Reshaping a nanobody loop against a PIN family toxin component

The nanobody covered a mostly helical surface, where charged side chains bordered nonpolar ones, on a putative toxin-antitoxin system toxin component of the PIN family from Cyanophyceae. All structures and binding changes described here were computed, not measured.

Target sequence: MKFIIDTNVLVSAILKGREPREVIQFVVDSPNCEWVVSEEILAEYQDVLSRKKFKLTDEVRKEWLDIIDLVTTLVDVRVTIDYY

Starting nanobody: QVQLVESGGGSVQAGGSLRLSCAASGYTGSIKIMGWFRQAPGKEREGVAALDTGDGSTYYADSVKGRFTVSLDNAKNTVYLQMNSLKPEDTALYYCAASDLSFRIVNIPSLYDYWGQGTQVTVSA

Modelled complex:
Amino acid sequence: MKFIIDTNVLVSAILKGREPREVIQFVVDSPNCEWVVSEEILAEYQDVLSRKKFKLTDEVRKEWLDIIDLVTTLVDVRVTIDYY
Amino acid sequence: QVQLVESGGGSVQAGGSLRLSCAASGYTGSIKIMGWFRQAPGKEREGVAALDTGDGSTYYADSVKGRFTVSLDNAKNTVYLQMNSLKPEDTALYYCAASDLSFRIVNIPSLYDYWGQGTQVTVSA
């Protein structure tokens, strides 16, 4: 099952929101789940994580971008997927 | 709501052993993973060992496999790191960390919710 994770869910998980963290954990750790991105979504993740208002350290930003690169699959957005 | 206190650090000569302890207190029933990280001067913090509190699965960094053992005493809410055959390269500030979620990725600091203040380990040549 393929999932798109909304950027706000990602940011909330990084800022330690409980339910968003559970969504990320479910998608990453479930063997039948795949976290998918398009080029546009990946660029949005990178842009939002760089915004000063979230006050992410360079270390935290790098760690999460590395996680995203490790676990996501780049797909064409015309594929039918579940949006999160 | 969870507090972690490390102890057992110190100075030892190469080839020696130390045992680190991390006592957890507060609302500890939610903890799913406990782990050890270390940071040497001028280096990034790295994962050393981790233990899943549910099924007892363990993880070790390649640099410490066969020399370090992580274990848990549930009765005391205490995780241990037994460090044998210590090398100068093991010199670092050692941190205990814990998470309320059981991620398969256990070696990334951002996935951990609670952190101790660290205990220094110094290994002389």
């Amino acid at each position: 099952m393929k999932f798109i994770i909304d950027t706000n869910v990602l940011v909330s998980a990084i800022l330690k929101g409980r339910e968003p963290r559970e969504v990320i954990q479910f998608v990453v750790d479930s063997p039948n789940c795949e976290w998918v991105v398009s080029e546009e979504i990946l660029a949005e993740y990178q842009d939002v994580l760089s915004r000063k208002k979230f006050k992410l350290t360079d270390e935290v930003r790098k760690e999460w971008l590395d996680i995203i690169d490790l676990v996501t699959t780049l797909v064409d957005v015309r594929v039918t997927i579940d949006y999160y | 709501q969870v507090q972690l206190v490390e102890s057992g650090g110190g100075s030892v000569q190469a080839g020696g052993s130390l045992r680190l302890s991390c006592a957890a207190s507060g609302y500890t029933g939610s903890i799913k993973i406990m782990g050890w990280f270390r940071q040497a001067p001028g280096k990034e913090r790295e994962g050393v060992a981790a233990l899943d509190t549910g099924d007892g699965s363990t993880y070790y960094a390649d640099s410490v496999k066969g020399r370090f053992t992580v274990s848990l005493d549930n009765a005391k809410n205490t995780v241990y790191l037994q460090m044998n055959s210590l090398k100068p390269e093991d010199t670092a500030l050692y941190y205990c960390a814990a998470s309320d979620l059981s991620f398969r990725i256990v070696n990334i600091p951002s996935l951990y919710d609670y952190w101790g203040q660290g205990t220094q380990v110094t290994v002389s040549a």

Numbering runs sequentially along each chain, without an antibody scheme. Residues from 99 upward belong to the binder's CDR3 loop, and lower numbers are the target's unless stated otherwise. Each trial was compared with the best design so far, called the template.

At the start, the binder's D100 and D113 formed salt bridges with the target's R18 and R21, respectively. L101 and F103 lay along the helix bearing Q25, while I108 through L111 met the helix bearing E63, W64 and I67.

In the first trial, S102I + D113M left predicted binding about unchanged. I102 kept the backbone hydrogen bond to the target's Q25, and M113 traded the R21 salt bridge for packing against K16 and R21. The pose shifted and D100 moved from R18 to R21, which may have compensated. The template stayed.

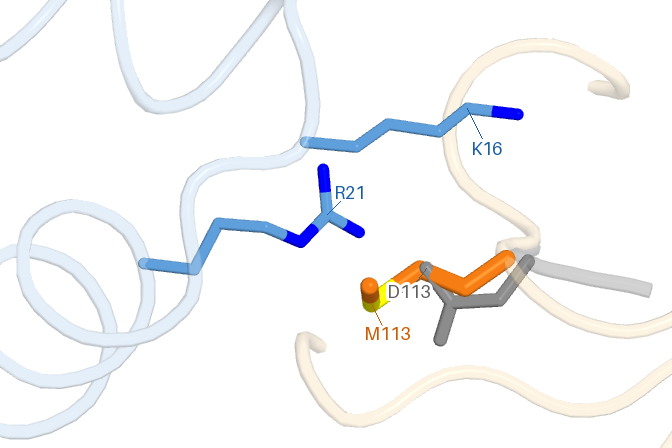
D113M beside target K16 and R21, with the old side chain gray, the new one orange and target residues blue. The close-ups each come from a single predicted structure, whose polar contacts are dashed; a bond that most other predictions lack is treated as absent in the text.

In this binder, P109M reduced predicted binding. Proline had rested against the target's E63, and with methionine no reliable pose emerged. Proline's rigidity may have helped the starting loop hold its shape, and it was kept.

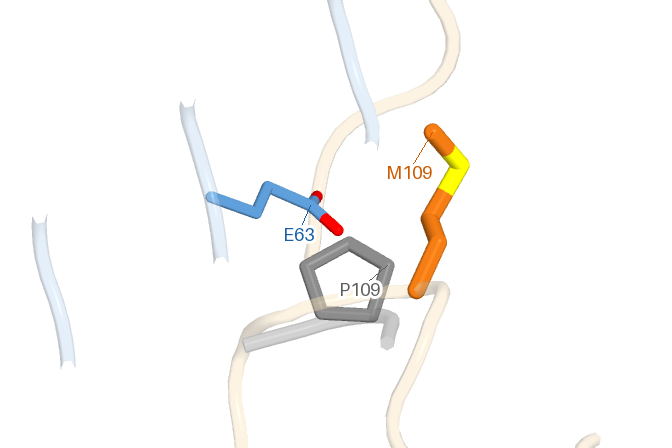
P109M beside target E63.

The binder with S110N + D113A was a much weaker predicted hit than the template. S110 had hydrogen-bonded to the target's K16 and E63, and D113 had paired with R21. Both polar anchors changed at once and the variant could not be placed confidently, so neither substitution could be blamed alone.

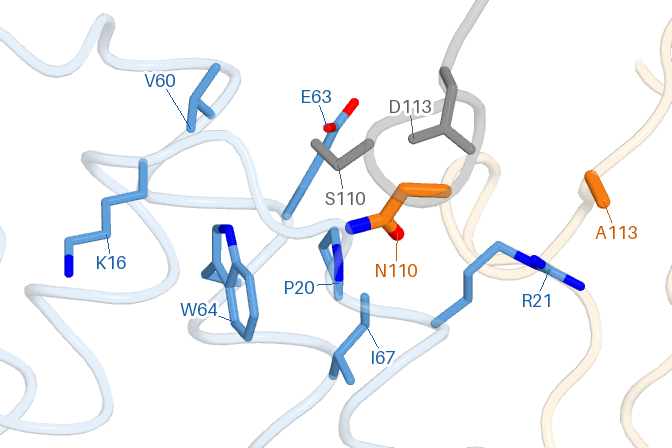
S110N + D113A near target K16, R21, E63 and W64.

The S102R + I108F + P109M variant's predicted affinity rose above the template's. R102 kept the backbone bond to Q25 and added a salt bridge with the target's D29. F108 reached W64 as well as E63 and I67, as a broad aromatic ring can, and M109 made a backbone hydrogen bond to E63. The pose shifted, pairing D100 with R21 instead of R18 and bringing the binder's K32, in CDR1, against Q25. P109M had hurt alone, so either its effect depended on its neighbors or they outweighed it. This variant became the template.

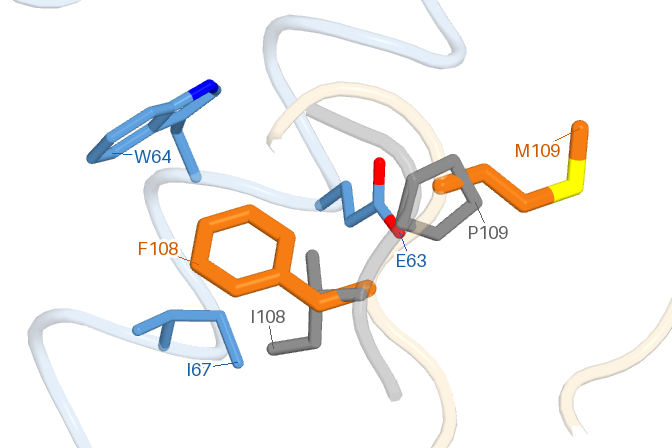
I108F + P109M with target E63, W64 and I67.

Predicted binding after L101R + S110Y fell sharply, with no dependable pose. L101 had packed against the target's R21 and Q25, so arginine there risked charge repulsion. S110 now sat against V60 and hydrogen-bonded to E63 and W64, in a space that tyrosine may have overfilled.

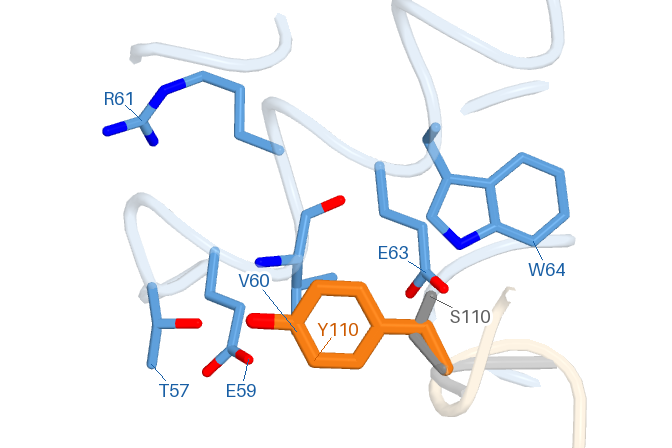
S110Y laid onto the earlier design's pose, near target V60, E63 and W64.

In the same template, D100G + R102Y + D113F greatly reduced predicted binding. These substitutions removed the binder's salt bridges to R21, D29 and K16 together, and no convincing complex remained. The loss of charge pairing was a plausible cause, though added bulk or a looser backbone could have contributed.

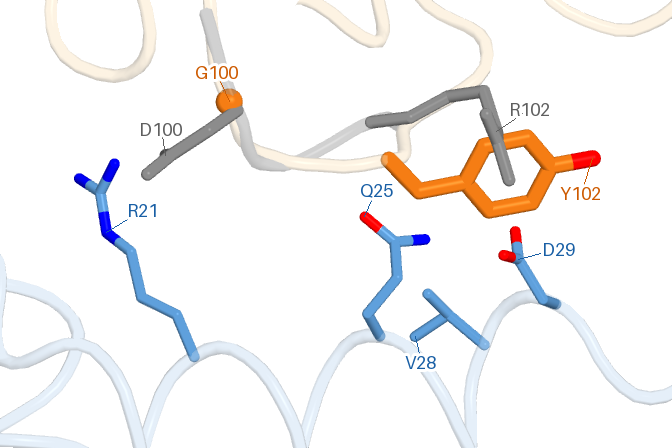
R102Y + D100G laid onto the earlier design's pose, near target R21, Q25 and D29.

The binder carrying N107Y + S110F was a far weaker hit in the model, with an unresolved pose. N107 had only grazed the target's E63, whereas S110 had hydrogen-bonded to it and to W64. Phenylalanine has no hydroxyl to replace serine's, although the effect of N107Y could not be separated out.

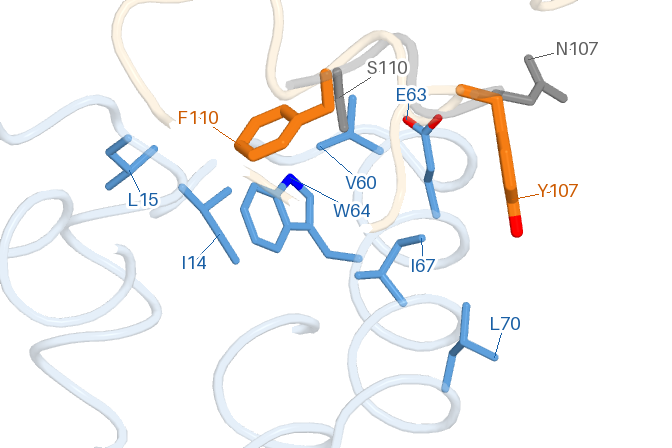
S110F + N107Y laid onto the earlier design's pose, near target V60, E63, W64 and I67.

With R102L + D113L, predicted affinity climbed above the template's. L102 kept the backbone bond to Q25 and packed against D29, while L113 lay against the target's K16 and R21. Both gave up salt bridges, but lysine and arginine have long carbon stems that can suit a leucine, and D100 still paired with R21. Elsewhere, L101 reached W64 and F108 reached D66 and L70, while I105 drew away from I67 and L70. Both leucines were carried forward.

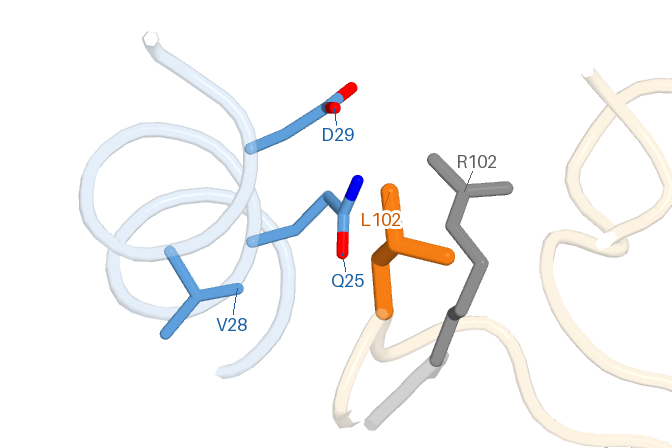
R102L beside target Q25, V28 and D29.

Modelled binding after L101M decreased. Leucine had touched the target's R21, I24, Q25 and W64. Methionine lost Q25, and the neighboring L102 and F103 lost contact with D29 and I24, respectively. Leucine's branched shape apparently fitted better than a flexible chain, and it stayed.

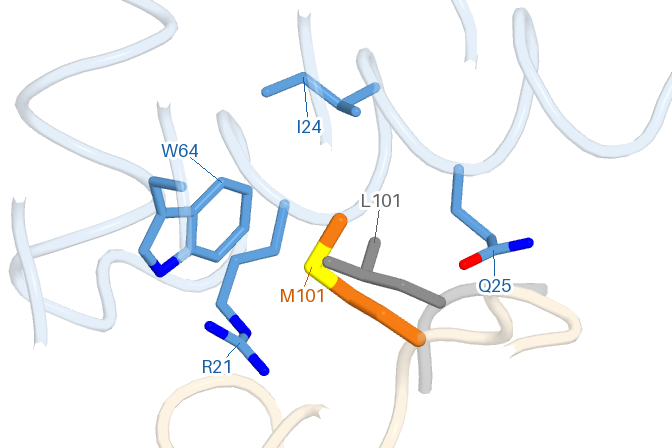
L101M among target R21, I24, Q25 and W64.

In this binder, L101I + S110G cut predicted binding severely and left no trustworthy pose. Isoleucine moved the branch closer to the backbone at the site between the target's I24 and W64, and glycine removed serine's hydrogen-bonding side chain. Either could have mattered.

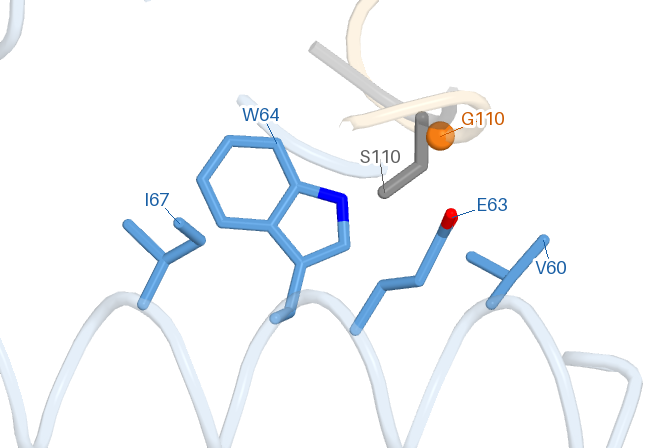
S110G near target V60, E63, W64 and I67.

The binder with M109G was predicted to be a comparable hit to the template. Glycine made the same backbone hydrogen bond to the target's E63, suggesting that the methionine side chain contributed little in this pose. M109 was retained.

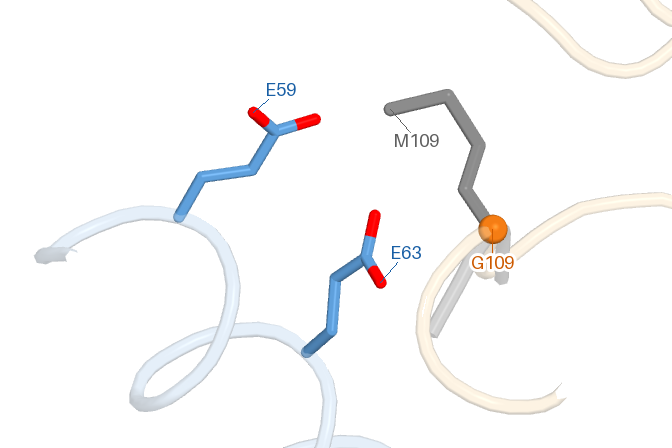
M109G beside target E59 and E63.

The S99L variant's predicted affinity sank far below the template's. Serine and leucine alike only brushed the target's R21, so direct contact did not explain the drop. The pose shifted, however, and L101 lost I24 and W64. The larger side chain may have disturbed the base of the loop.

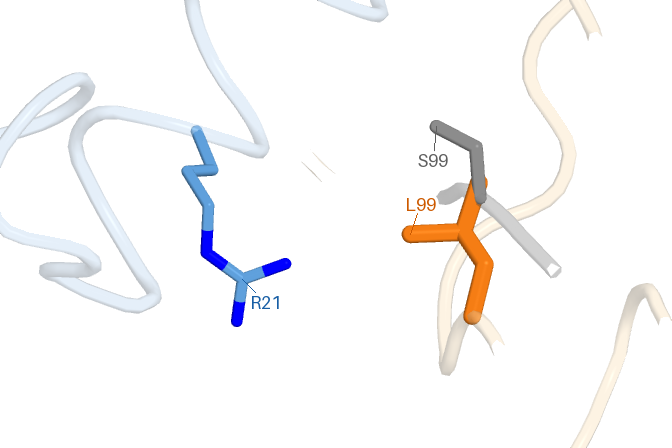
S99L beside target R21.

Predicted binding after I105F improved. Isoleucine had scarcely reached the target's I67, whereas phenylalanine packed against L70 and V71. The longer, flat side chain evidently covered a nonpolar patch that isoleucine had left open. This single substitution entered the template.

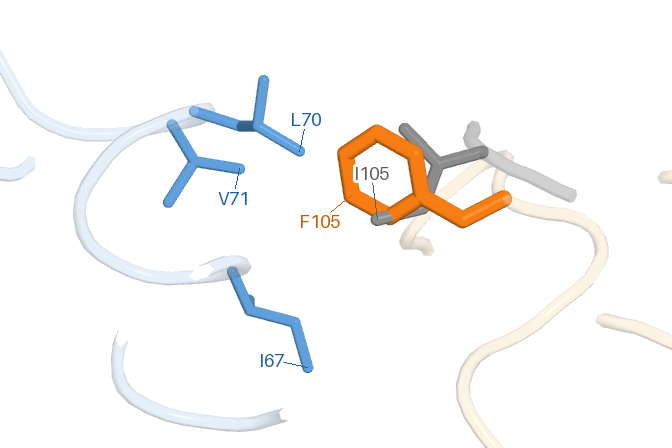
I105F with target I67, L70 and V71.

In the new template, F105S + Y112R + L113S strongly reduced predicted binding, and no credible pose was found. The serines removed the side chains that had packed against L70 and V71 and against K16 and R21. Y112 had been only marginally in contact with the target's K16, and arginine risked placing a like charge beside it.

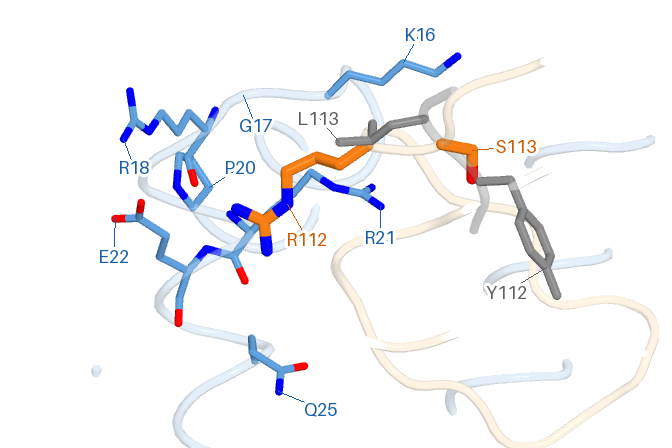
L113S + Y112R laid onto the earlier design's pose, near target K16, R18 and R21.

The binder with D100P + F105S was a much weaker predicted hit, again without a settled pose. It gave up both the salt bridge to the target's R21 and the ring over L70 and V71. Proline could also have strained the loop.

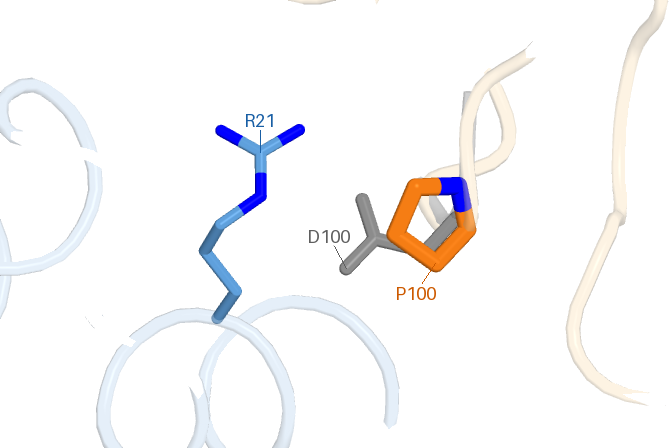
D100P laid onto the earlier design's pose, beside target R21.

For D100E + L101Y + F103S, predicted affinity dropped far below the template's, and the placement was uncertain. F103 had spanned both helices, touching the target's I24, V28, W64, I67 and V71, which serine was too small and polar to do. Glutamate kept the charge facing R21 but lengthened its reach, and tyrosine enlarged position 101, so the causes were mixed.

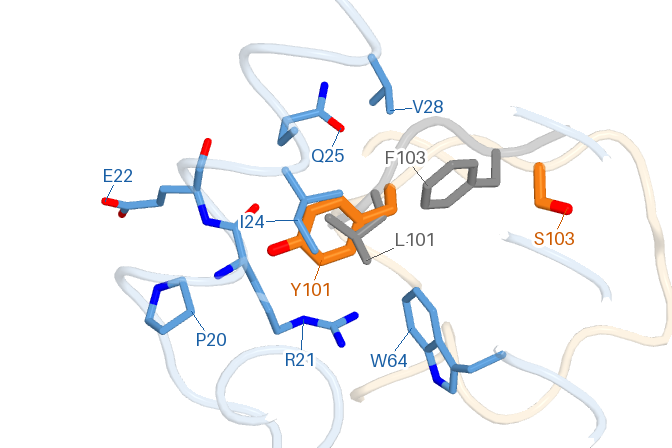
L101Y + F103S laid onto the earlier design's pose, near target R21, I24, V28 and W64.

Computed binding after F108P fell steeply. Proline still touched the target's E63 and I67 but missed D66 and L70, and F105 lost its hold on L70 and V71. The ring at 108 thus seemed to support its neighbor as well, though proline's backbone constraint may have played a part.

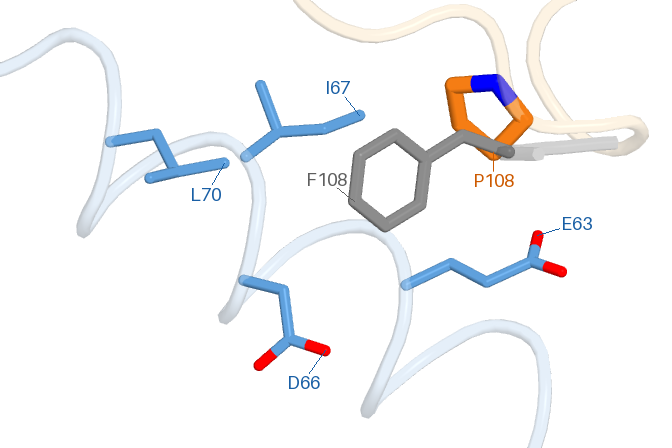
F108P with target E63, D66, I67 and L70.

In this binder, L101V + L113E reduced predicted binding greatly, leaving no well-defined pose. Valine was probably too short to reach from the target's R21 to W64 as leucine had. Glutamate offered a complementary charge to K16 and R21 in place of leucine's packing, but the pair of substitutions was not adopted.

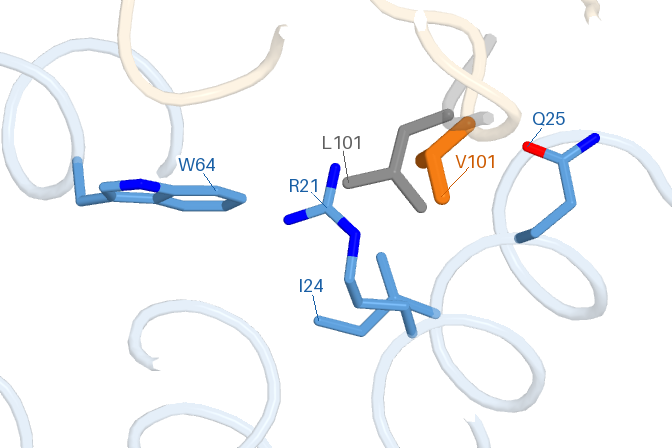
L101V laid onto the earlier design's pose, near target R21, I24, Q25 and W64.

The best design overall was the template formed by I105F. It differed from the start by S102L + I105F + I108F + P109M + D113L and was predicted to bind far better, with a confidently modelled interface.

Final nanobody: QVQLVESGGGSVQAGGSLRLSCAASGYTGSIKIMGWFRQAPGKEREGVAALDTGDGSTYYADSVKGRFTVSLDNAKNTVYLQMNSLKPEDTALYYCAASDLLFRFVNFMSLYLYWGQGTQVTVSA

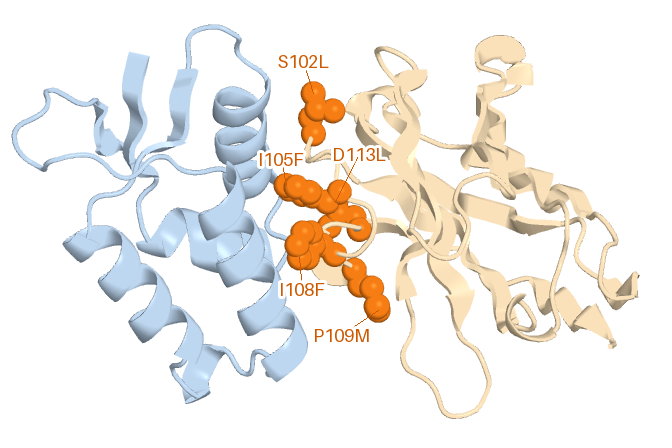
The final complex, with the target pale blue, the binder pale orange and the side chains that differ from the start as orange spheres.

For this target, the predictions favored broad nonpolar cover of I24, V28, W64, I67, L70 and V71, supplied by the binder's L101 and phenylalanines at 103, 105 and 108. Single substitutions gave the clearest evidence, preferring leucine to methionine at 101, phenylalanine to isoleucine at 105 and phenylalanine to proline at 108. At the charged rim, leucines at 102 and 113 together outperformed salt-bridging residues, while position 109 seemed to work mainly through its backbone.

The predictions also favored keeping D100 paired with the target's R21 and a small hydroxyl side chain at 110 facing E63 and W64, although these residues, like F103, were only ever changed alongside others. They argued against bulk at 99, against shrinking the aromatic side chains, and against removing all the salt bridges at once.